# Side-chain replacements in a minibinder against a DUF6933 protein

The target was a DUF6933 domain-containing protein from Actinomycetes.

Target sequence: MGDWYVNATPWQPQVAILVNERTLVPVLIPLAPAASMSKRAPGAIEEVLTAHGMPEGLLAAELDHMREVRIAQTVDRSVVGSMNDFIYLADVWRSRDLSLSLLDLSLRLAHVPCSPLSKRQVFPDAEFAALIANTRSG

Starting minibinder sequence: SEERIIEAALAQARRLFPGKDIRFNDDLEIRSIRDDDGREIVSVPVLVDGEPNFIQVYEDEVDAILQ

In silico complex, binder last:
Amino acid sequence: MGDWYVNATPWQPQVAILVNERTLVPVLIPLAPAASMSKRAPGAIEEVLTAHGMPEGLLAAELDHMREVRIAQTVDRSVVGSMNDFIYLADVWRSRDLSLSLLDLSLRLAHVPCSPLSKRQVFPDAEFAALIANTRSG
Amino acid sequence: SEERIIEAALAQARRLFPGKDIRFNDDLEIRSIRDDDGREIVSVPVLVDGEPNFIQVYEDEVDAILQ
């Protein structure tokens, strides 16, 4: 799945948002404690990808590849736009329904349409499903 | 213009969410960012069956979307 872009929400307590560079699938994870965030990221990614239906064998291989999440210093500015939209929407949704977990928000955000994906699947969850389907058949 | 950008976003949203009620969400701001190729991407706030969402529209594709 490649690298993950990262940003922080302005929420209290703070939350990190991770966005996959290939699919734009978002993962929300508590930022604190910040020193351990990169070590906690693979577990949070595993939880979200499992919920999207990633097969156990493919997930294990992907997690071995990303022992530590590589944070991209230089980001595609179109991806930054999608990340900003995700942060804004998640804030609106959680303010209207305090029962939504970070997992719930992550799954909802994966169905927000993104222009960087417009030539393939428009939704991150659809792009992820296509990636899984191609990997299984190949 | 902003009016045409909104119109294009609503048309696009109706294609992406067929059969759902699409409205402009005037409670939120229209925002934009310029991508690495210099193209402007506009995020237009909408309601999809009453739920907040965004539709991203390339400014240079507005006329094509509305055709």

All structures and effects on binding described here were predicted by computer, and none was measured in a laboratory.

## S43M

The first candidate put methionine in place of Ser43, which lay on the binder's third strand and hydrogen-bonded to target Asp85. S43M brought a large loss of predicted affinity.

The variant could not be placed reliably on the target, so its new contacts were unknown. Methionine probably forfeited the hydrogen bond while crowding a site suited to a small polar group.

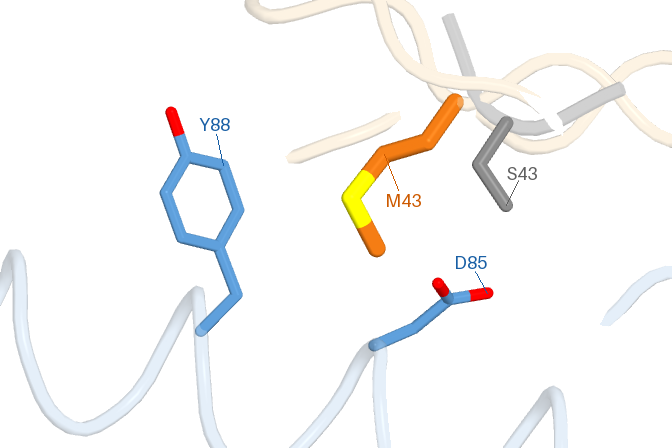
S43M beside target Asp85 and Tyr88, with the old side chain in gray, the new one in orange and target residues in blue. These views use one predicted model apiece and draw its polar contacts as dashes; some don't hold up in repeat predictions, and the text doesn't count them.

## N53S and Q56R

Two replacements fell on the binder's fourth strand. Asn53 had only grazed target Leu89 and His111 to Pro113, whereas Gln56 had hydrogen-bonded to target Asp85 and Ser115. The variant was expected to bind less avidly than the best design so far, still the starting sequence.

Ser53 remained marginal. Arg56 formed a salt bridge with target Asp85 and hydrogen bonds to Ser78, Ser82 and the Cys114 backbone, but gave up Ser115. Binder Arg34 also lost its backbone bond to target Arg77. The long arginine may have shifted the binder's seating, although the two replacements were not tested separately.

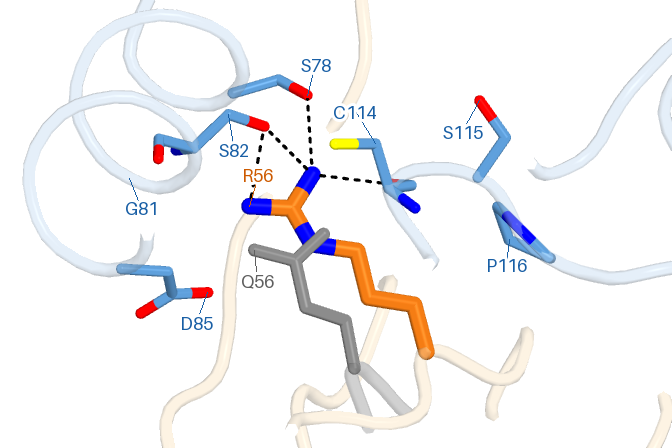
Q56R among target Ser78, Ser82, Asp85, Cys114, Ser115 and Pro116.

## E29Q and D35L

Binder Glu29, in a loop, had brushed target Tyr88, and Asp35, on the second strand, had lightly touched target Arg77 and Ser78. With glutamine and leucine in their places, the variant was predicted to bind about as strongly as the starting design.

Gln29 made no lasting contact, while Leu35 settled against target Arg77 and Ser78. Hydrophobic contact with these polar residues may have been worth little, and the pair was not kept.

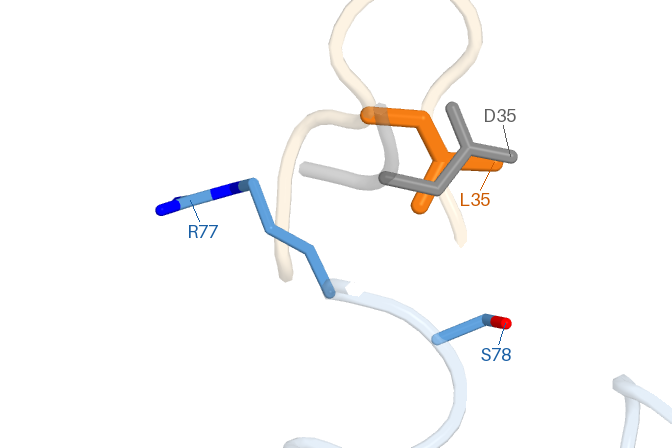
D35L next to target Arg77 and Ser78.

## D63E

Asp63, on the binder's second helix, had no persistent contact with the target. When it was lengthened to glutamate, computed binding stayed about level.

Glu63 was equally uninvolved, as seemed reasonable for a conservative change outside the interface. Aspartate was retained.

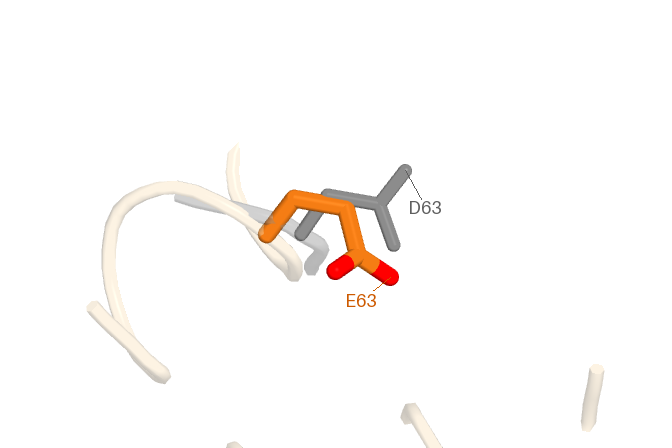
D63E, with no target residue near enough to be drawn.

## Q56S

This candidate shortened binder Gln56, the link between target Asp85 and Ser115, to serine. The model indicated a weaker interface than in the starting design.

Ser56 scarcely reached either partner. Its hydroxyl could form hydrogen bonds in principle, but apparently sat too close to the strand to span the gap.

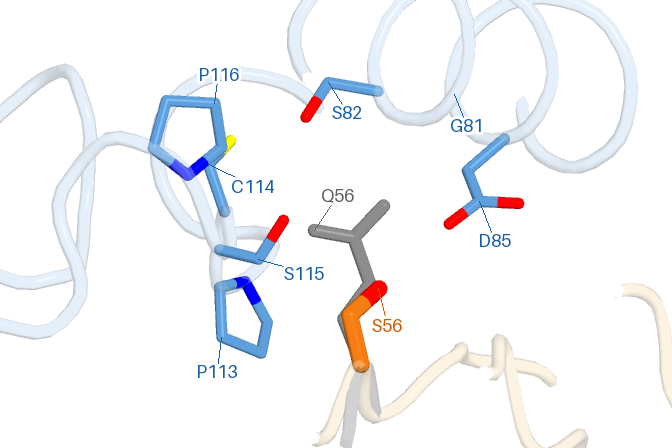
Q56S near target Ser82, Asp85 and Ser115.

## E29Q

Here binder Glu29, at the fringe of target Tyr88, became glutamine with no accompanying change. Predicted affinity was roughly on a par with that of the starting design.

Gln29 again found no stable partner, suggesting that the negative charge had contributed little. The replacement was set aside.

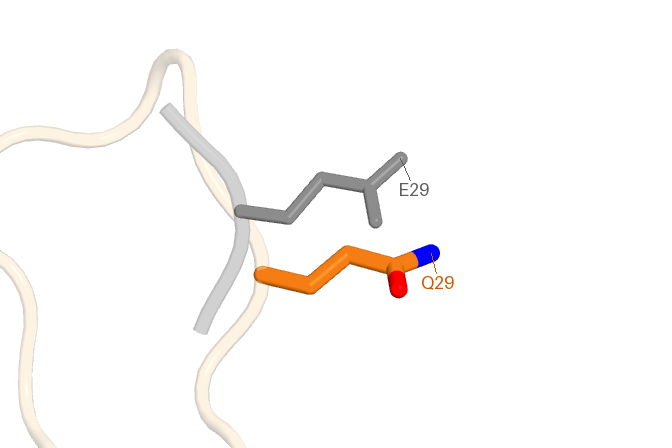
E29Q, with no target residue within drawing range.

## N53Q

Binder Asn53, which only skimmed target Leu89 and the loop from His111 to Pro113, was extended by one methylene group. The N53Q variant was expected to bind more avidly than the starting sequence and became the best design so far.

Gln53 hydrogen-bonded to the backbone of target His111 and rested against Val112. The extra length probably brought the same amide chemistry within reach of the loop. Subsequent candidates carried Gln53.

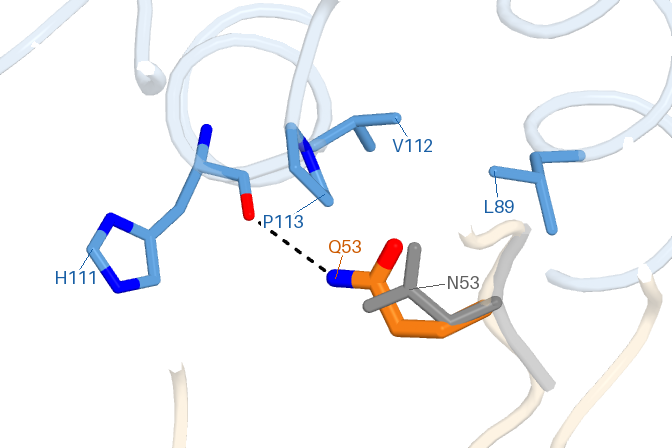
N53Q beside target Leu89, His111, Val112 and Pro113.

## I33V

Ile33, on the binder's second strand, lay against Arg77, Val80 and Gly81 of a target helix. Trimmed to valine, it gave a variant predicted to bind less strongly than the N53Q design.

Val33 kept only the Gly81 contact. Glycine leaves a hollow on a helix surface, and isoleucine's extra carbon was probably needed to reach the residues around it.

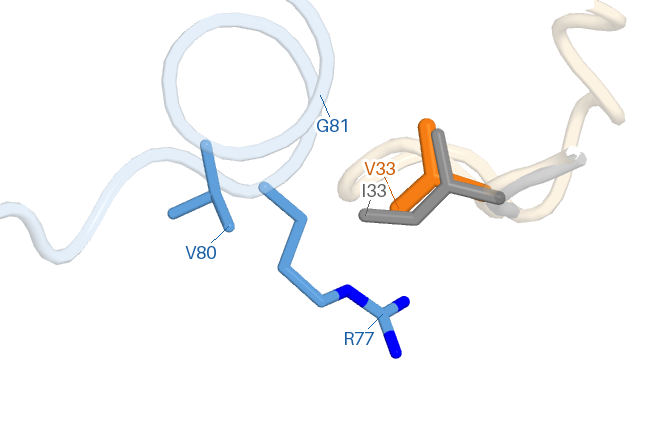
I33V against target Arg77, Val80 and Gly81.

## F17E

Phe17, in a binder loop, packed against target Pro113 and Phe123. When glutamate took its place, computed binding fell far below that of the best design so far.

Glu17 made only glancing contact with target His111 and Phe123. The likely cost was twofold: the aromatic packing disappeared, and a charge that prefers water arrived beside a nonpolar patch.

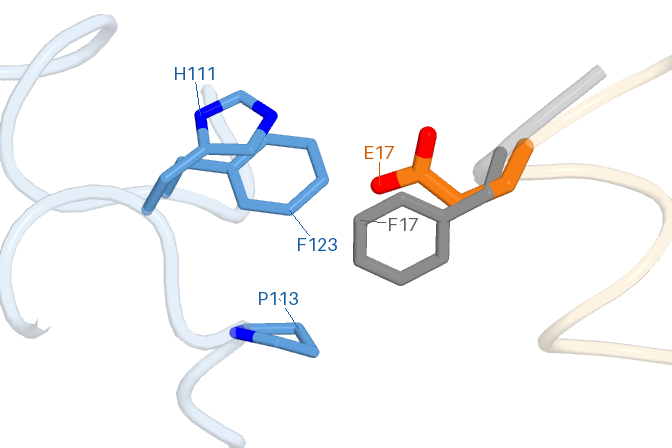
F17E near target His111, Pro113 and Phe123.

## S43K

Lysine replaced binder Ser43, the hydrogen-bond partner of target Asp85. According to the model, this greatly weakened the interface relative to the N53Q design.

Lys43 did form a salt bridge with Asp85, but binder Leu28, Arg31 and Ile33 lost packing against target Val92, Tyr88 and Arg77, respectively. Together with S43M, this suggested that a long side chain fitted poorly here even when its charge was complementary.

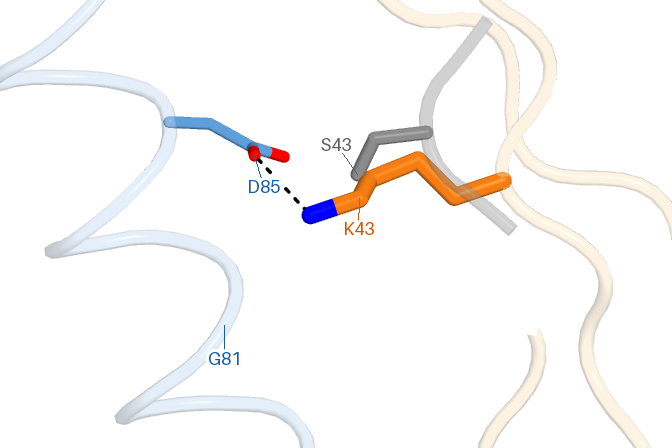
S43K beside target Gly81 and Asp85.

## D36Y

Binder Asp36, a loop residue resting on target Arg77 near the like charge of target Asp76, was changed to tyrosine. The result was a large drop in predicted affinity from the best design so far.

Tyr36 lay against target Val75 and hydrogen-bonded to its backbone, but no longer packed on Arg77. Any relief of repulsion was presumably outweighed by a poor fit of the bulky ring, though the contacts did not explain the size of the drop.

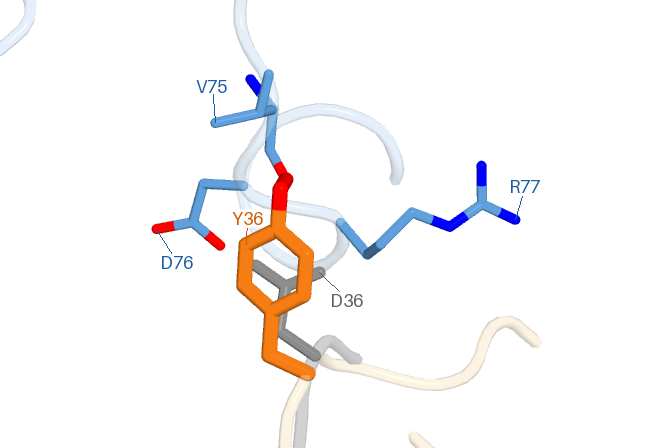
D36Y alongside target Val75, Asp76 and Arg77.

## Q56E

In the N53Q design, binder Gln56 hydrogen-bonded to target Ser82, Asp85 and Ser115. The variant with glutamate there was expected to bind less avidly.

Glu56 kept the bonds to both serines but faced Asp85 with a like charge and no hydrogen bond. Since the shape hardly changed, the result pointed to the value of glutamine's neutral, hydrogen-donating amide.

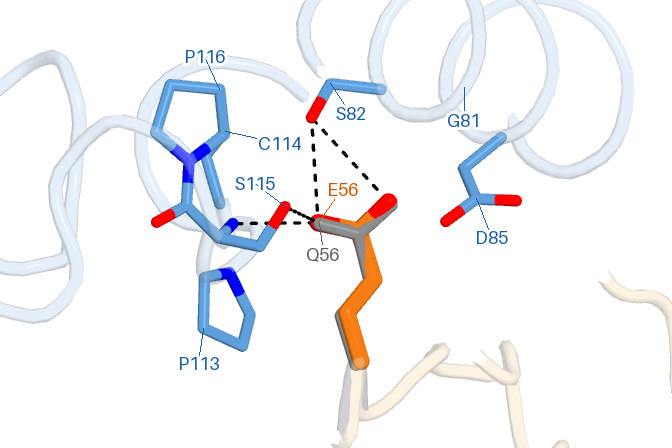
Q56E among target Ser82, Asp85 and Ser115.

## E29D and F54L

This candidate shortened binder Glu29, which grazed target Tyr88, and put leucine in place of fourth-strand Phe54, which covered target Asp85, Tyr88 and Leu89. It was predicted to bind more strongly than the N53Q design, and both replacements were carried forward.

Asp29 made a backbone hydrogen bond to target Tyr88, and Leu54 kept the ring's packing partners. Elsewhere, the bonds from binder Arg34 to target Arg77 and from binder Gln56 to target Ser82 were lost. The smaller side chains may have fitted better around Tyr88, but neither could be credited alone.

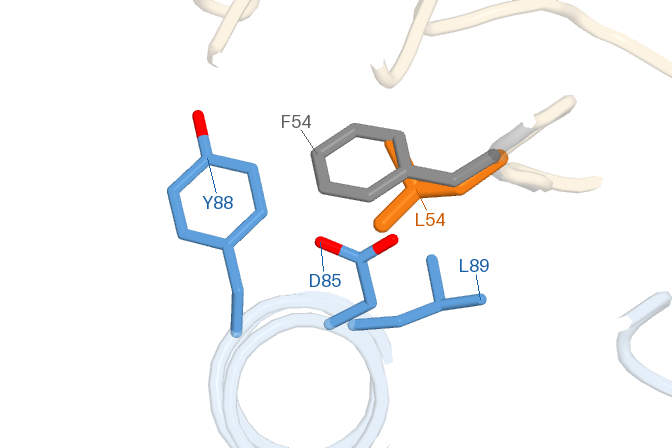
F54L against target Asp85, Tyr88 and Leu89.

## D36N

Binder Asp36 still lay on target Arg77, close to the negative charge of target Asp76. When it became asparagine, computed binding rose again, making this candidate the best design so far.

Asn36 kept the packing and hydrogen-bonded to the backbones of target Val75 and Arg77, while binder Arg34 regained its backbone bond to Arg77. Unlike tyrosine, asparagine removed the charge without adding bulk, which probably let the loop sit snugly.

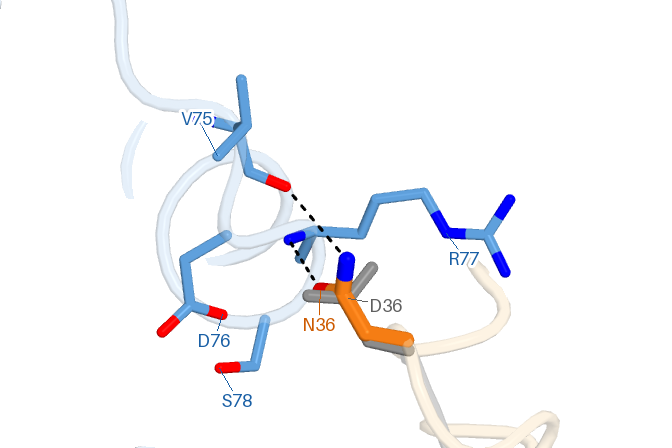
D36N beside target Val75, Asp76, Arg77 and Ser78.

## I41T

Threonine replaced Ile41, which leaned from the binder's third strand onto target Ser78. The modelled interface was weaker than that of the design carrying D36N.

Thr41 lost Ser78 and only brushed target Ser115. Its shorter reach or its polarity could have been responsible.

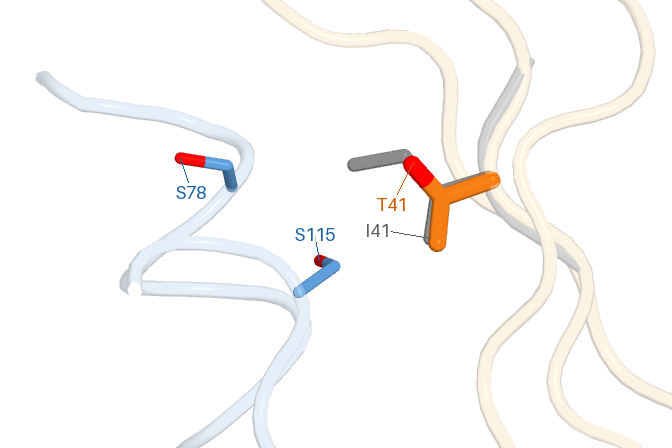
I41T near target Ser78 and Ser115.

## I41V

Binder Ile41, the packing partner of target Ser78, was next exchanged for valine. I41V lowered predicted affinity relative to the best design so far.

Like threonine, Val41 left Ser78 and hardly touched target Ser115, and a new backbone bond from binder Gly50 to target Arg96 evidently did not compensate. Because valine is nonpolar, lost reach was the simpler explanation for both results.

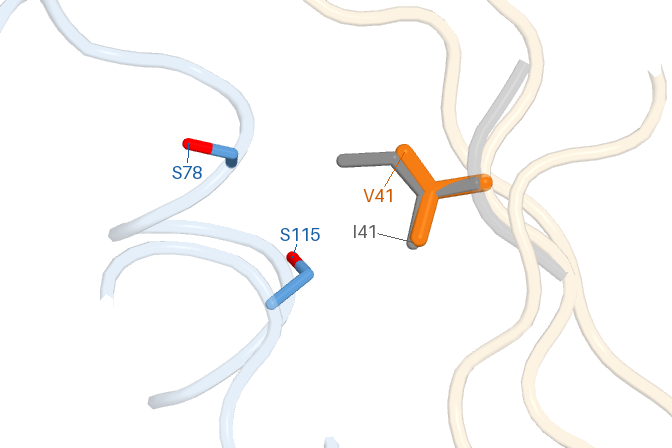
I41V near target Ser78 and Ser115.

## The design with E29D, D36N, N53Q and F54L

The best design overall combined these four replacements. Its interface was modelled with confidence, and it was predicted to bind far better than the starting minibinder.

Final sequence: SEERIIEAALAQARRLFPGKDIRFNDDLDIRSIRDNDGREIVSVPVLVDGEPQLIQVYEDEVDAILQ

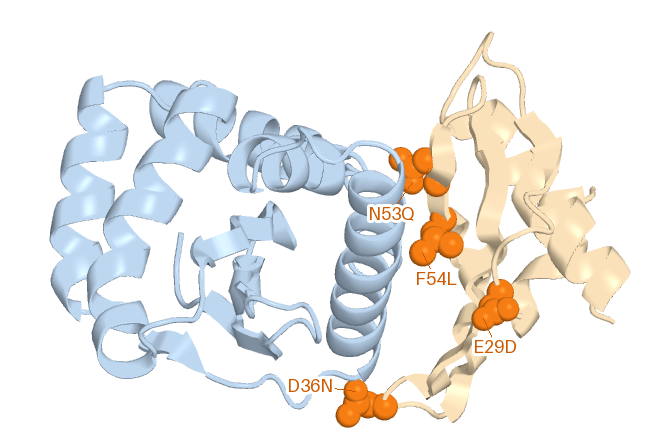
The whole final complex, with the target in pale blue, the binder in pale orange and the side chains changed by E29D, D36N, N53Q and F54L as orange spheres.

## What the target favored in a binder

The predictions favored neutral polar side chains of closely matched length. On the binder, these were Ser43 against target Asp85, Gln56 between target Asp85 and Ser115, Gln53 at the backbone of target His111, and Asn36 at the backbones of target Val75 and Arg77.

Around them, the preferred packing came from binder Phe17 against target Phe123 and from isoleucines at binder positions 33 and 41 against the target helix from Arg77 to Gly81. Binder Asp29 and Leu54 were favored as a pair around target Tyr88.

The predictions argued most strongly against long side chains at binder position 43, a bulky ring at 36 and an acid at 17. They also disfavored shortening positions 33, 41 or 56, or making 56 acidic. A new salt bridge to target Asp85 was no guarantee of improvement, since both candidates that gained one lost contacts elsewhere and were predicted to bind less well.